The target is a glycosyltransferase from Anaerobutyricum hallii.

Target sequence: MEAIKVSVVVPVYNVDEFLDNTLSDITGQTLREIEIICVDDGSTDNSCKIIEEWMEKDSRIQLIRQKNQYAGVARNNGLKQAHGKYVIFWDADDLFEHNALEVMYAQAEQENSDICICEARKYDNAKEKYIPSDAYLKEDLLPGKQTFNKFDVPDYIFNLTNNVPWNKLYLKEFITKNKLQYQAIRQANDTYFTIMALFLAERITYVKDVLIAYRVNNDGSLSGKASDTVFCAYDSCCMPKNI

Starting nanobody, numbered sequentially along the chain: QVQLVESGGGLVQAGGSLRLSCAVSGRTDSNVLVGWFRQAPGKEREFVAGIFPSGDITYVADSAKGRFTISRDNAKNSVYLQMDSLKPEDTALYYCAALLFILFKDDPSVQGSLYWGQGTQVTVSS

Predicted starting complex, target first:
């Protein structure tokens, strides 16, 4: 049995429009030693059927089904099944360069890192055009070291990259030792995972390669999950609804 | 702006207990993640325990699991590290760190600032 280098955890909820492209990008990765853990969060469209058809073509794909409990629970359930040395959390409607996992894996191995961050951009679905963005890795805030942590950049550790999980390759041992998990809430489920990961990591590295494109301008699509409200996250963080 | 004052360090025999305190003062409008770190002579600073603003979510490093407990009193803006069953290898300078952060409604970005205390020495004699 080959050792799995990267586990790709993919939460899935009613994304049948994009899922063939996404699974093509993931199965087509130049890094071959991967597992692909799709976690269906109670889809009512053709998402599960599409995944099952891909499973017939690629044995690295797994499907886990759960009742609708949102992306955070789906990511946690996928993480529990992960056997890779590293884990990455990819969304079912984004675009991935064919060398993305290979580049991040190689860098993470070279630097013995807890986290490897990559550069990213946006893809305007309506205009079919890529849009540059510096929000995912702000190169001008990097500390001049290939590997760093909060002590090297105390003022910028949360500003040099945003709180999205999908442009970060995580050492699985780092996640499990620190008991990192996503919040079980409708929105902002990724915020505490990312904040806590960046805070706890001893060795954070990066690549300047633009490896992922975040899809925008979809009818009824992604901007809602990427634009989690401060009010909602604030309630879950600081003011729980207790009696 | 934000100030962190650690206290409660000292000399203790192996098997003993200490309680460290971190008083967080200045502008602290509720979104404060607090972590304890330690640095032994000749070693890199390492994570010990962390606690989220609500107090419900805590993290404890494997080396301290079952022996150390982190808690917070938001009314006093203080975070505590209860250290039981202390070992000589727990000897270190213990630092409190506080992250103040704001989550933006229409942007996945986090704006935050990380602050460090000056540390309190813990010495465990065998």
């Amino acid at each position: 049995m080959e050792a799995i280098k990267v586990s790709v955890v993919v939460p899935v909820y009613n994304v049948d429009e994009f899922l063939d492209n996404t699974l093509s990008d993931i199965t087509g990765q130049t890094l071959r030693e991967i597992e692909i853990i799709c976690v269906d969060d109670g889809s009512t469209d053709n998402s599960c059927k599409i995944i099952e058809e891909w499973m017939e073509k690629d044995s690295r794909i797994q499907l886990i089904r759960q009742k609708n409990q949102y992306a955070g629970v789906a990511r946690n359930n996928g993480l529990k099944q992960a056997h890779g040395k590293y884990v990455i959390f990819w969304d079912a409607d984004d675009l991935f360069e064919h060398n993305a996992l290979e580049v991040m894996y190689a860098q993470a191995e070279q630097e013995n890192s807890d986290i490897c961050i990559c550069e990213a951009r946006k893809y305007d679905n309506a205009k079919e055009k890529y849009i540059p963005s510096d929000a995912y890795l702000k190169e001008d805030l990097l500390p001049g070291k290939q590997t760093f942590n909060k002590f090297d950049v105390p003022d910028y550790i949360f500003n040099l990259t945003n709180n999205v999980p999908w442009n970060k390759l995580y050492l699985k041992e780092f996640i499990t030792k620190n008991k990192l998990q996503y919040q079980a809430i409708r929105q902002a489920n990724d915020t505490y995972f990312t904040i806590m990961a960046l805070f706890l990591a001893e060795r954070i590295t990066y690549v300047k390669d633009v490896l992922i494109a975040y899809r925008v301008n979809n009818d009824g699509s992604l901007s809602g999950k990427a634009s989690d409200t401060v009010f909602c996250a604030y309630d879950s963080c600081c003011m729980p609804k207790n009696i | 702006q934000v100030q962190l004052v650690e206290s409660g360090g000292g000399l203790v025999q192996a098997g003993g207990s200490l309680r460290l305190s971190c008083a967080v003062s200045g502008r602290t409008d509720s979104n404060v993640l607090v972590g304890w770190f330690r640095q032994a002579p000749g070693k890199e600073r390492e994570f010990v325990a962390g606690i989220f603003p609500s107090g419900d979510i805590t993290y404890v490093a494997d080396s301290a699991k079952g022996r150390f407990t982190i808690s917070r009193d938001n009314a006093k803006n203080s975070v505590y590290l209860q250290m039981d069953s202390l070992k000589p290898e727990d000897t270190a300078l213990y630092y409190c760190a506080a992250l103040l952060f704001i989550l933006f409604k229409d942007d996945p970005s986090v704006q935050g600032s990380l602050y460090w205390g000056q540390g309190t020495q813990v010495t465990v004699s065998s």

All structures and binding outcomes here are computed predictions, not assay results.

## Step 1: CDR3 positions 99, 109 and 110

The binder received isoleucine in place of both Leu99 and Val110, and threonine in place of Ser109. Leu99 had rested on the target's Phe158 and Ile195, Val110 had met Asn163 and Ile195, and Ser109 had grazed Asn162 and Asn163. With these changes, the binder was predicted to grip the target better, and it became the template, the design on which further changes were made.

In a shifted pose, Ile99 also reached the target's Phe199, and Ile110 added Phe158 and Thr191, while Thr109 stayed peripheral. The binder's Pro108 formed a backbone-to-backbone hydrogen bond with the target's Asn163. Fuller coverage of a hydrophobic patch probably helped, though no change was tested alone.

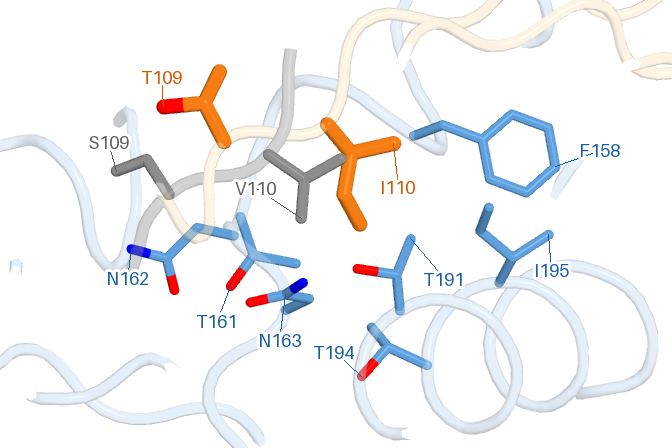
Isoleucine in place of Val110 and threonine in place of Ser109 near the target's Phe158, Asn163 and Ile195, with old side chains gray, new ones orange and target residues blue. Each close-up shows one of several predicted models, with close polar atoms joined by dashes; a bond that most other predictions lack is treated as absent in the text.

## Step 2: CDR2 positions 52 and 59

Leucine went in place of Phe52, which lay against the target's Tyr192 and Met196. Histidine went in place of Tyr59, which touched the target's Leu180 and Met196 and hydrogen-bonded to Gln183. The variant's affinity was estimated to be lower than the template's, and it was set aside.

No reliable pose emerged. Both replacements were smaller, so they may have covered the surface around the target's Met196 less well.

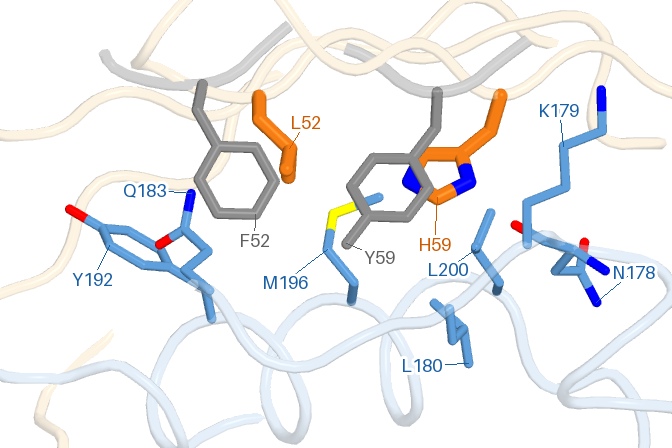
Leucine in place of Phe52 and histidine in place of Tyr59, with the target's Leu180, Gln183, Tyr192 and Met196.

## Step 3: Positions 52, 59 and 112

This step put valine in place of Phe52 and isoleucine in place of Tyr59, again replacing the rings flanking the target's Met196. It also put leucine in place of CDR3's Gly112, which had brushed the target's Asp155, Phe158 and Asn159. The prediction was strongly unfavorable, and the template stayed.

The variant could not be placed with confidence. Branched aliphatic side chains may have substituted poorly for flat rings, and leucine may have crowded the space at 112.

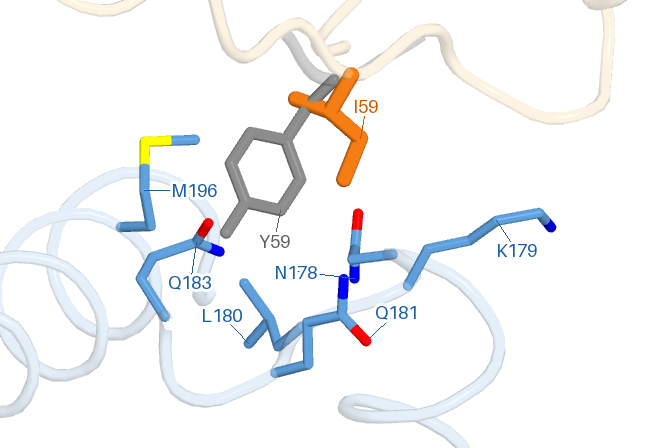
Isoleucine in place of Tyr59, laid onto the template's pose near the target's Leu180, Gln183 and Met196.

## Step 4: Positions 52 and 101

The changes were tyrosine in place of Phe52 and tryptophan in place of CDR3's Phe101. Both phenylalanines had touched the target's Tyr192, with Phe52 also on Met196 and Phe101 on Ile195. Together they were predicted to weaken binding, and neither was kept.

The binding geometry was uncertain. Both positions stayed aromatic, suggesting that an added hydroxyl, a larger ring or both fitted poorly here.

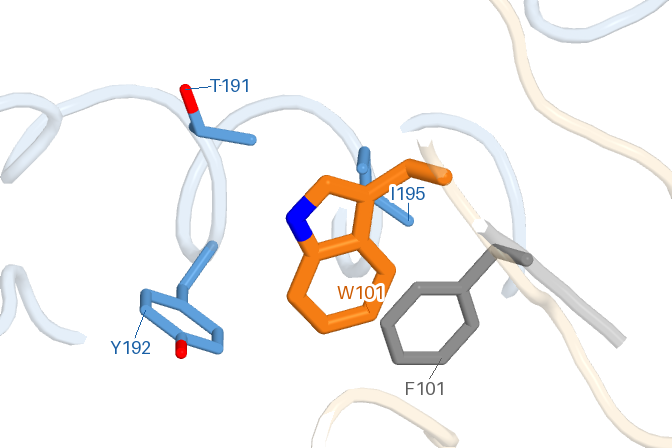
Tryptophan in place of Phe101, with the target's Thr191, Tyr192 and Ile195.

## Step 5: CDR2 positions 52, 57 and 59

Leucine in place of Phe52 returned, with threonine in place of Ile57 and aspartate in place of Tyr59. The old residues had together covered the target's Leu180, Gln183, Tyr192 and Met196. This binder was expected to hold the target less well and was dropped.

There was no dependable pose to inspect. Smaller, more polar residues at 57 and 59 plausibly gave up nonpolar contact.

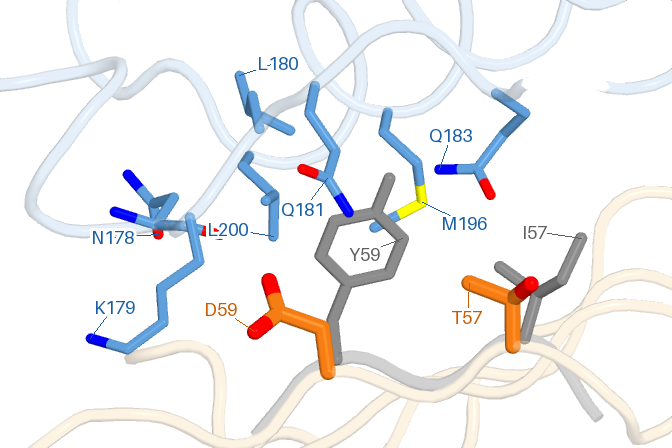
Aspartate in place of Tyr59 and threonine in place of Ile57, laid onto the template's pose near the target's Lys179, Leu180 and Gln183.

## Step 6: Positions 33, 107 and 108

Phenylalanine went in place of CDR1's Leu33, which touched the target's Met196. In CDR3, threonine went in place of Asp107, which had no steady partner, and glycine in place of Pro108, which met the target's Asn162 and Val164 and bonded to the Asn163 backbone. Estimated affinity was close to the template's, so the template remained.

The pose shifted, and Phe33 added the target's Phe199. Thr107 found no partner, and Gly108 lost the backbone bond, only grazing the target's Val230. With other contacts also exchanged, gains and losses may have cancelled.

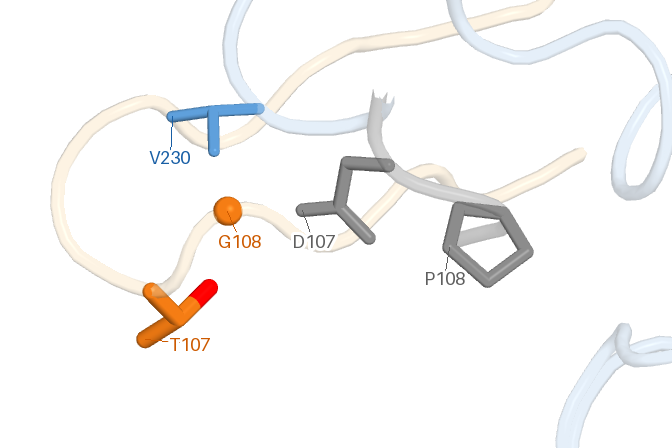
Glycine in place of Pro108 and threonine in place of Asp107 near the target's Val230, with the old binder laid onto the new pose.

## Step 7: CDR3 positions 99 and 106

Leucine in place of Ile99 restored the starting residue at a position touching the target's Phe158, Ile195 and Phe199. Tyrosine went in place of Asp106, which had no stable contact. The pair was predicted to be highly unfavorable and was discarded.

No trustworthy pose resulted. Isoleucine's shape may suit this patch better, but the starting design had docked with Leu99, so Tyr106 could have been responsible.

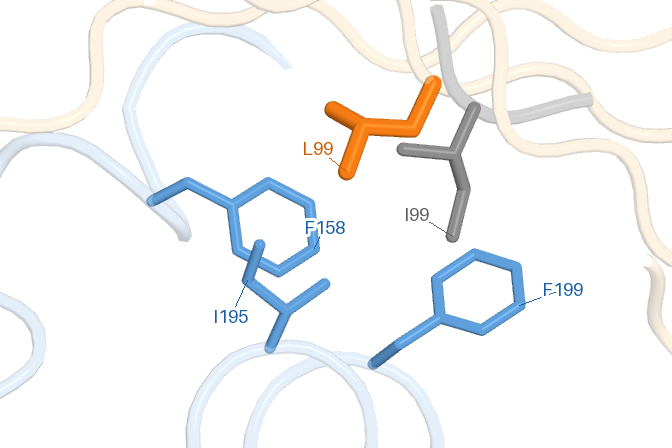
Leucine in place of Ile99, with the target's Phe158, Ile195 and Phe199.

## Step 8: Positions 57 and 107

Threonine in place of Ile57, which leaned on the target's Gln183, was paired with serine in place of Asp107, which made no lasting contact. These changes made the binder bind worse in the model, and the template stood.

The pose was unresolved. Thr57 had also featured in step 5, making lost packing there a reasonable suspect, though an effect of Ser107 on the loop could not be excluded.

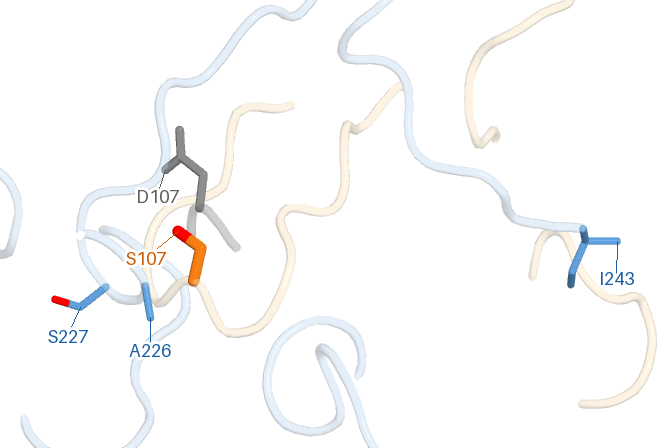
Serine in place of Asp107, with the target's Ala226, Ser227 and Ile243.

## Step 9: CDR2 positions 52 and 59

Methionine went in place of Phe52 and leucine in place of Tyr59, the pair spanning the target's Leu180, Gln183, Tyr192 and Met196. With them, the predicted grip was weaker, and neither was retained.

Again the model settled on no clear pose. Hydrophobic character alone seemed insufficient, perhaps because ring shape or Tyr59's hydrogen bond mattered.

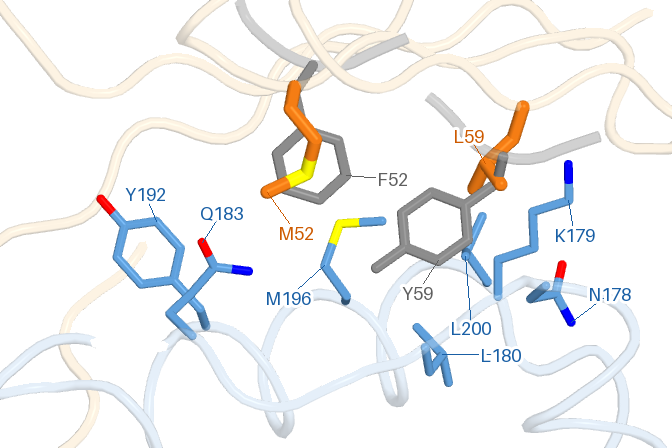
Methionine in place of Phe52 and leucine in place of Tyr59, with the target's Leu180, Gln183, Tyr192 and Met196.

## Step 10: Positions 53 and 108

Leucine went in place of CDR2's Pro53, which lightly touched the target's Tyr192. Glycine went in place of Pro108, which met the target's Asn162, Asn163 and Val164. The variant's affinity was estimated to be higher, and it became the template.

Leu53 made no steady contact. Unlike in step 6, Gly108 kept the backbone bond to the target's Asn163. As the pose shifted, the binder's Asp107 gained a backbone hydrogen bond to the target's Asn162, Lys105 reached Asp228, and Leu103 moved from Thr191 toward Asn163. Removing the prolines may have let the loops settle more favorably.

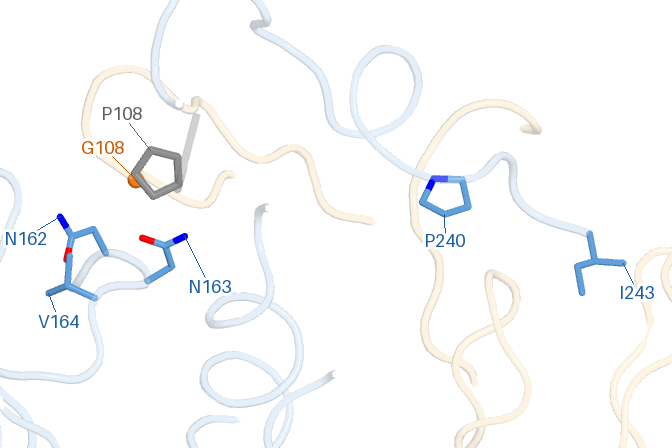
Glycine in place of Pro108, with the target's Asn162, Asn163 and Val164.

## Step 11: Positions 31 and 111

Aspartate went in place of CDR1's Asn31 and glutamate in place of CDR3's Gln111. The old amides had only skimmed the target's Ser236 and Asn159, respectively. The computed effect on binding was favorable, and both were carried forward.

Asp31 hydrogen-bonded to the target's Ser236, Glu111 remained marginal, and the binder's Lys105 lost the target's Asp228. A carboxylate is a good acceptor for a hydroxyl, which may explain the gain, although its contribution was not isolated.

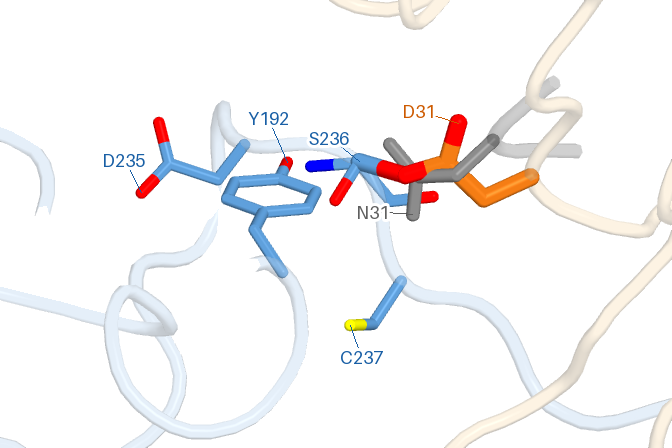
Aspartate in place of Asn31, with the target's Tyr192, Asp235 and Ser236.

## Step 12: Positions 33, 56 and 103

This step put phenylalanine in place of Leu33, glycine in place of Asp56 and tyrosine in place of Leu103. Leu33 by then touched the target's Met196 and Phe199, Asp56 had no steady partner, and Leu103 grazed Asn163 and Thr191. The changes were predicted to strengthen binding, giving a new template.

Phe33 kept the same partners, while Gly56 and Tyr103 had no stable ones. In the shifted pose, the binder's Ala97 met the target's Phe199 and Trp116 met Lys150. The binder's Ser54 and Ile57 lost the target's Tyr192, and Phe47 lost Met196. The larger ring may have filled its site better, but Phe33 brought no net gain alongside other changes in step 6, and the contacts did not settle the cause.

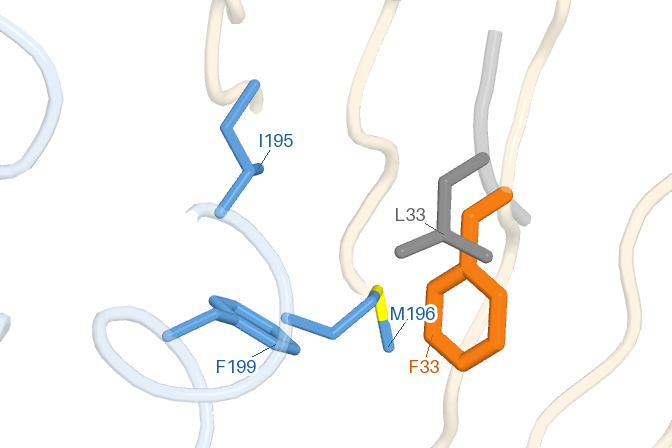
Phenylalanine in place of Leu33, with the target's Ile195, Met196 and Phe199.

## Step 13: CDR3 positions 106 and 114

Lysine went in place of Asp106, still without a partner, and methionine in place of Leu114, which sat on the target's Phe199. This binder was predicted to grip about as well as the template, which was retained.

Lys106 made no steady contact, while Met114 also reached the target's Lys150 and Pro154. With a shift in pose, the binder's Phe101 gained the target's Met196 but Ile99 lost Ile195, so the trade may have been even.

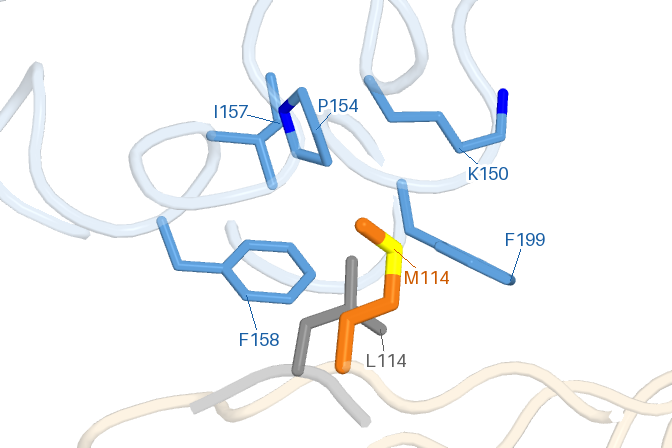
Methionine in place of Leu114, with the target's Lys150, Pro154 and Phe199.

## Step 14: Positions 33 and 52

Leucine went in place of Phe33 and tyrosine in place of Phe52. Both rings had touched the target's Met196, with Phe33 also on Phe199 and Phe52 on Tyr192. Estimated affinity fell far below the template's, and the variant was rejected.

No convincing pose was found. Earlier templates had accommodated Leu33, whereas both Tyr52 variants fared worse, so the hydroxyl may have been poorly tolerated. Reduced packing at 33 could have added to the loss.

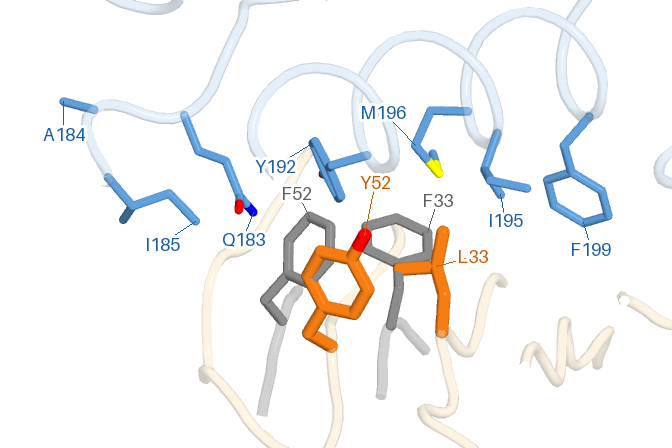
Leucine in place of Phe33 and tyrosine in place of Phe52, with the target's Tyr192, Met196 and Phe199.

## What the predictions favor

The best design came from step 12 and combined the changes of steps 1, 10, 11 and 12. It was predicted to bind far better than the start, with a confidently modelled interface.

Final sequence: QVQLVESGGGLVQAGGSLRLSCAVSGRTDSDVFVGWFRQAPGKEREFVAGIFLSGGITYVADSAKGRFTISRDNAKNSVYLQMDSLKPEDTALYYCAAILFIYFKDDGTIEGSLYWGQGTQVTVSS

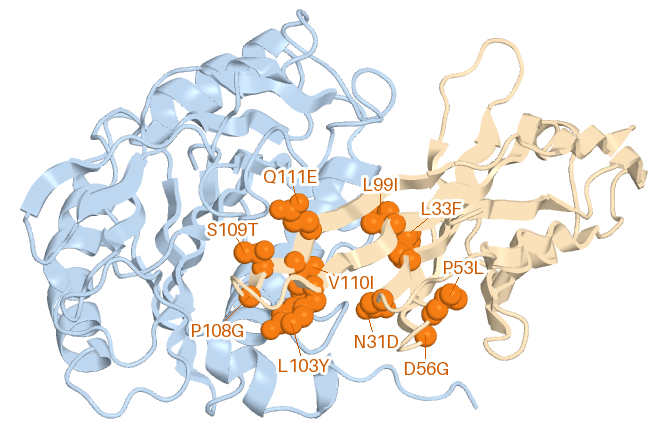
The final complex, with the target pale blue, the binder pale orange and side chains that differ from the start as orange spheres.

The predictions favored hydrophobic coverage of the target's helical Tyr192, Ile195, Met196 and Phe199. The binder supplied this with phenylalanines at 33, 52 and 101 and isoleucines at 99 and 110, while Ile57 met the target's Gln183 and Tyr59 met Leu180 and Met196. The binder's framework residues Phe37, Arg45, Phe47 and Trp116, never varied, extended the interface over the target's Lys150, Phe151, Phe199 and Leu200.

At the edges, the favored design had glycine at 108 and a hydrogen-bond acceptor at 31, where aspartate ended up bonded to the target's Tyr192 rather than Ser236. Like charges remained untested, with the binder's Glu44 near the target's Glu202 and its Lys65 near Lys179.

Because changes always came in groups, these preferences are inferences. The predictions argued most consistently against replacing the binder's Phe52, even with tyrosine, or Tyr59, which was only ever changed alongside it. More tentatively, they disfavored threonine at 57, tryptophan at 101, leucine at 112 and the pairing of Leu99 with Tyr106.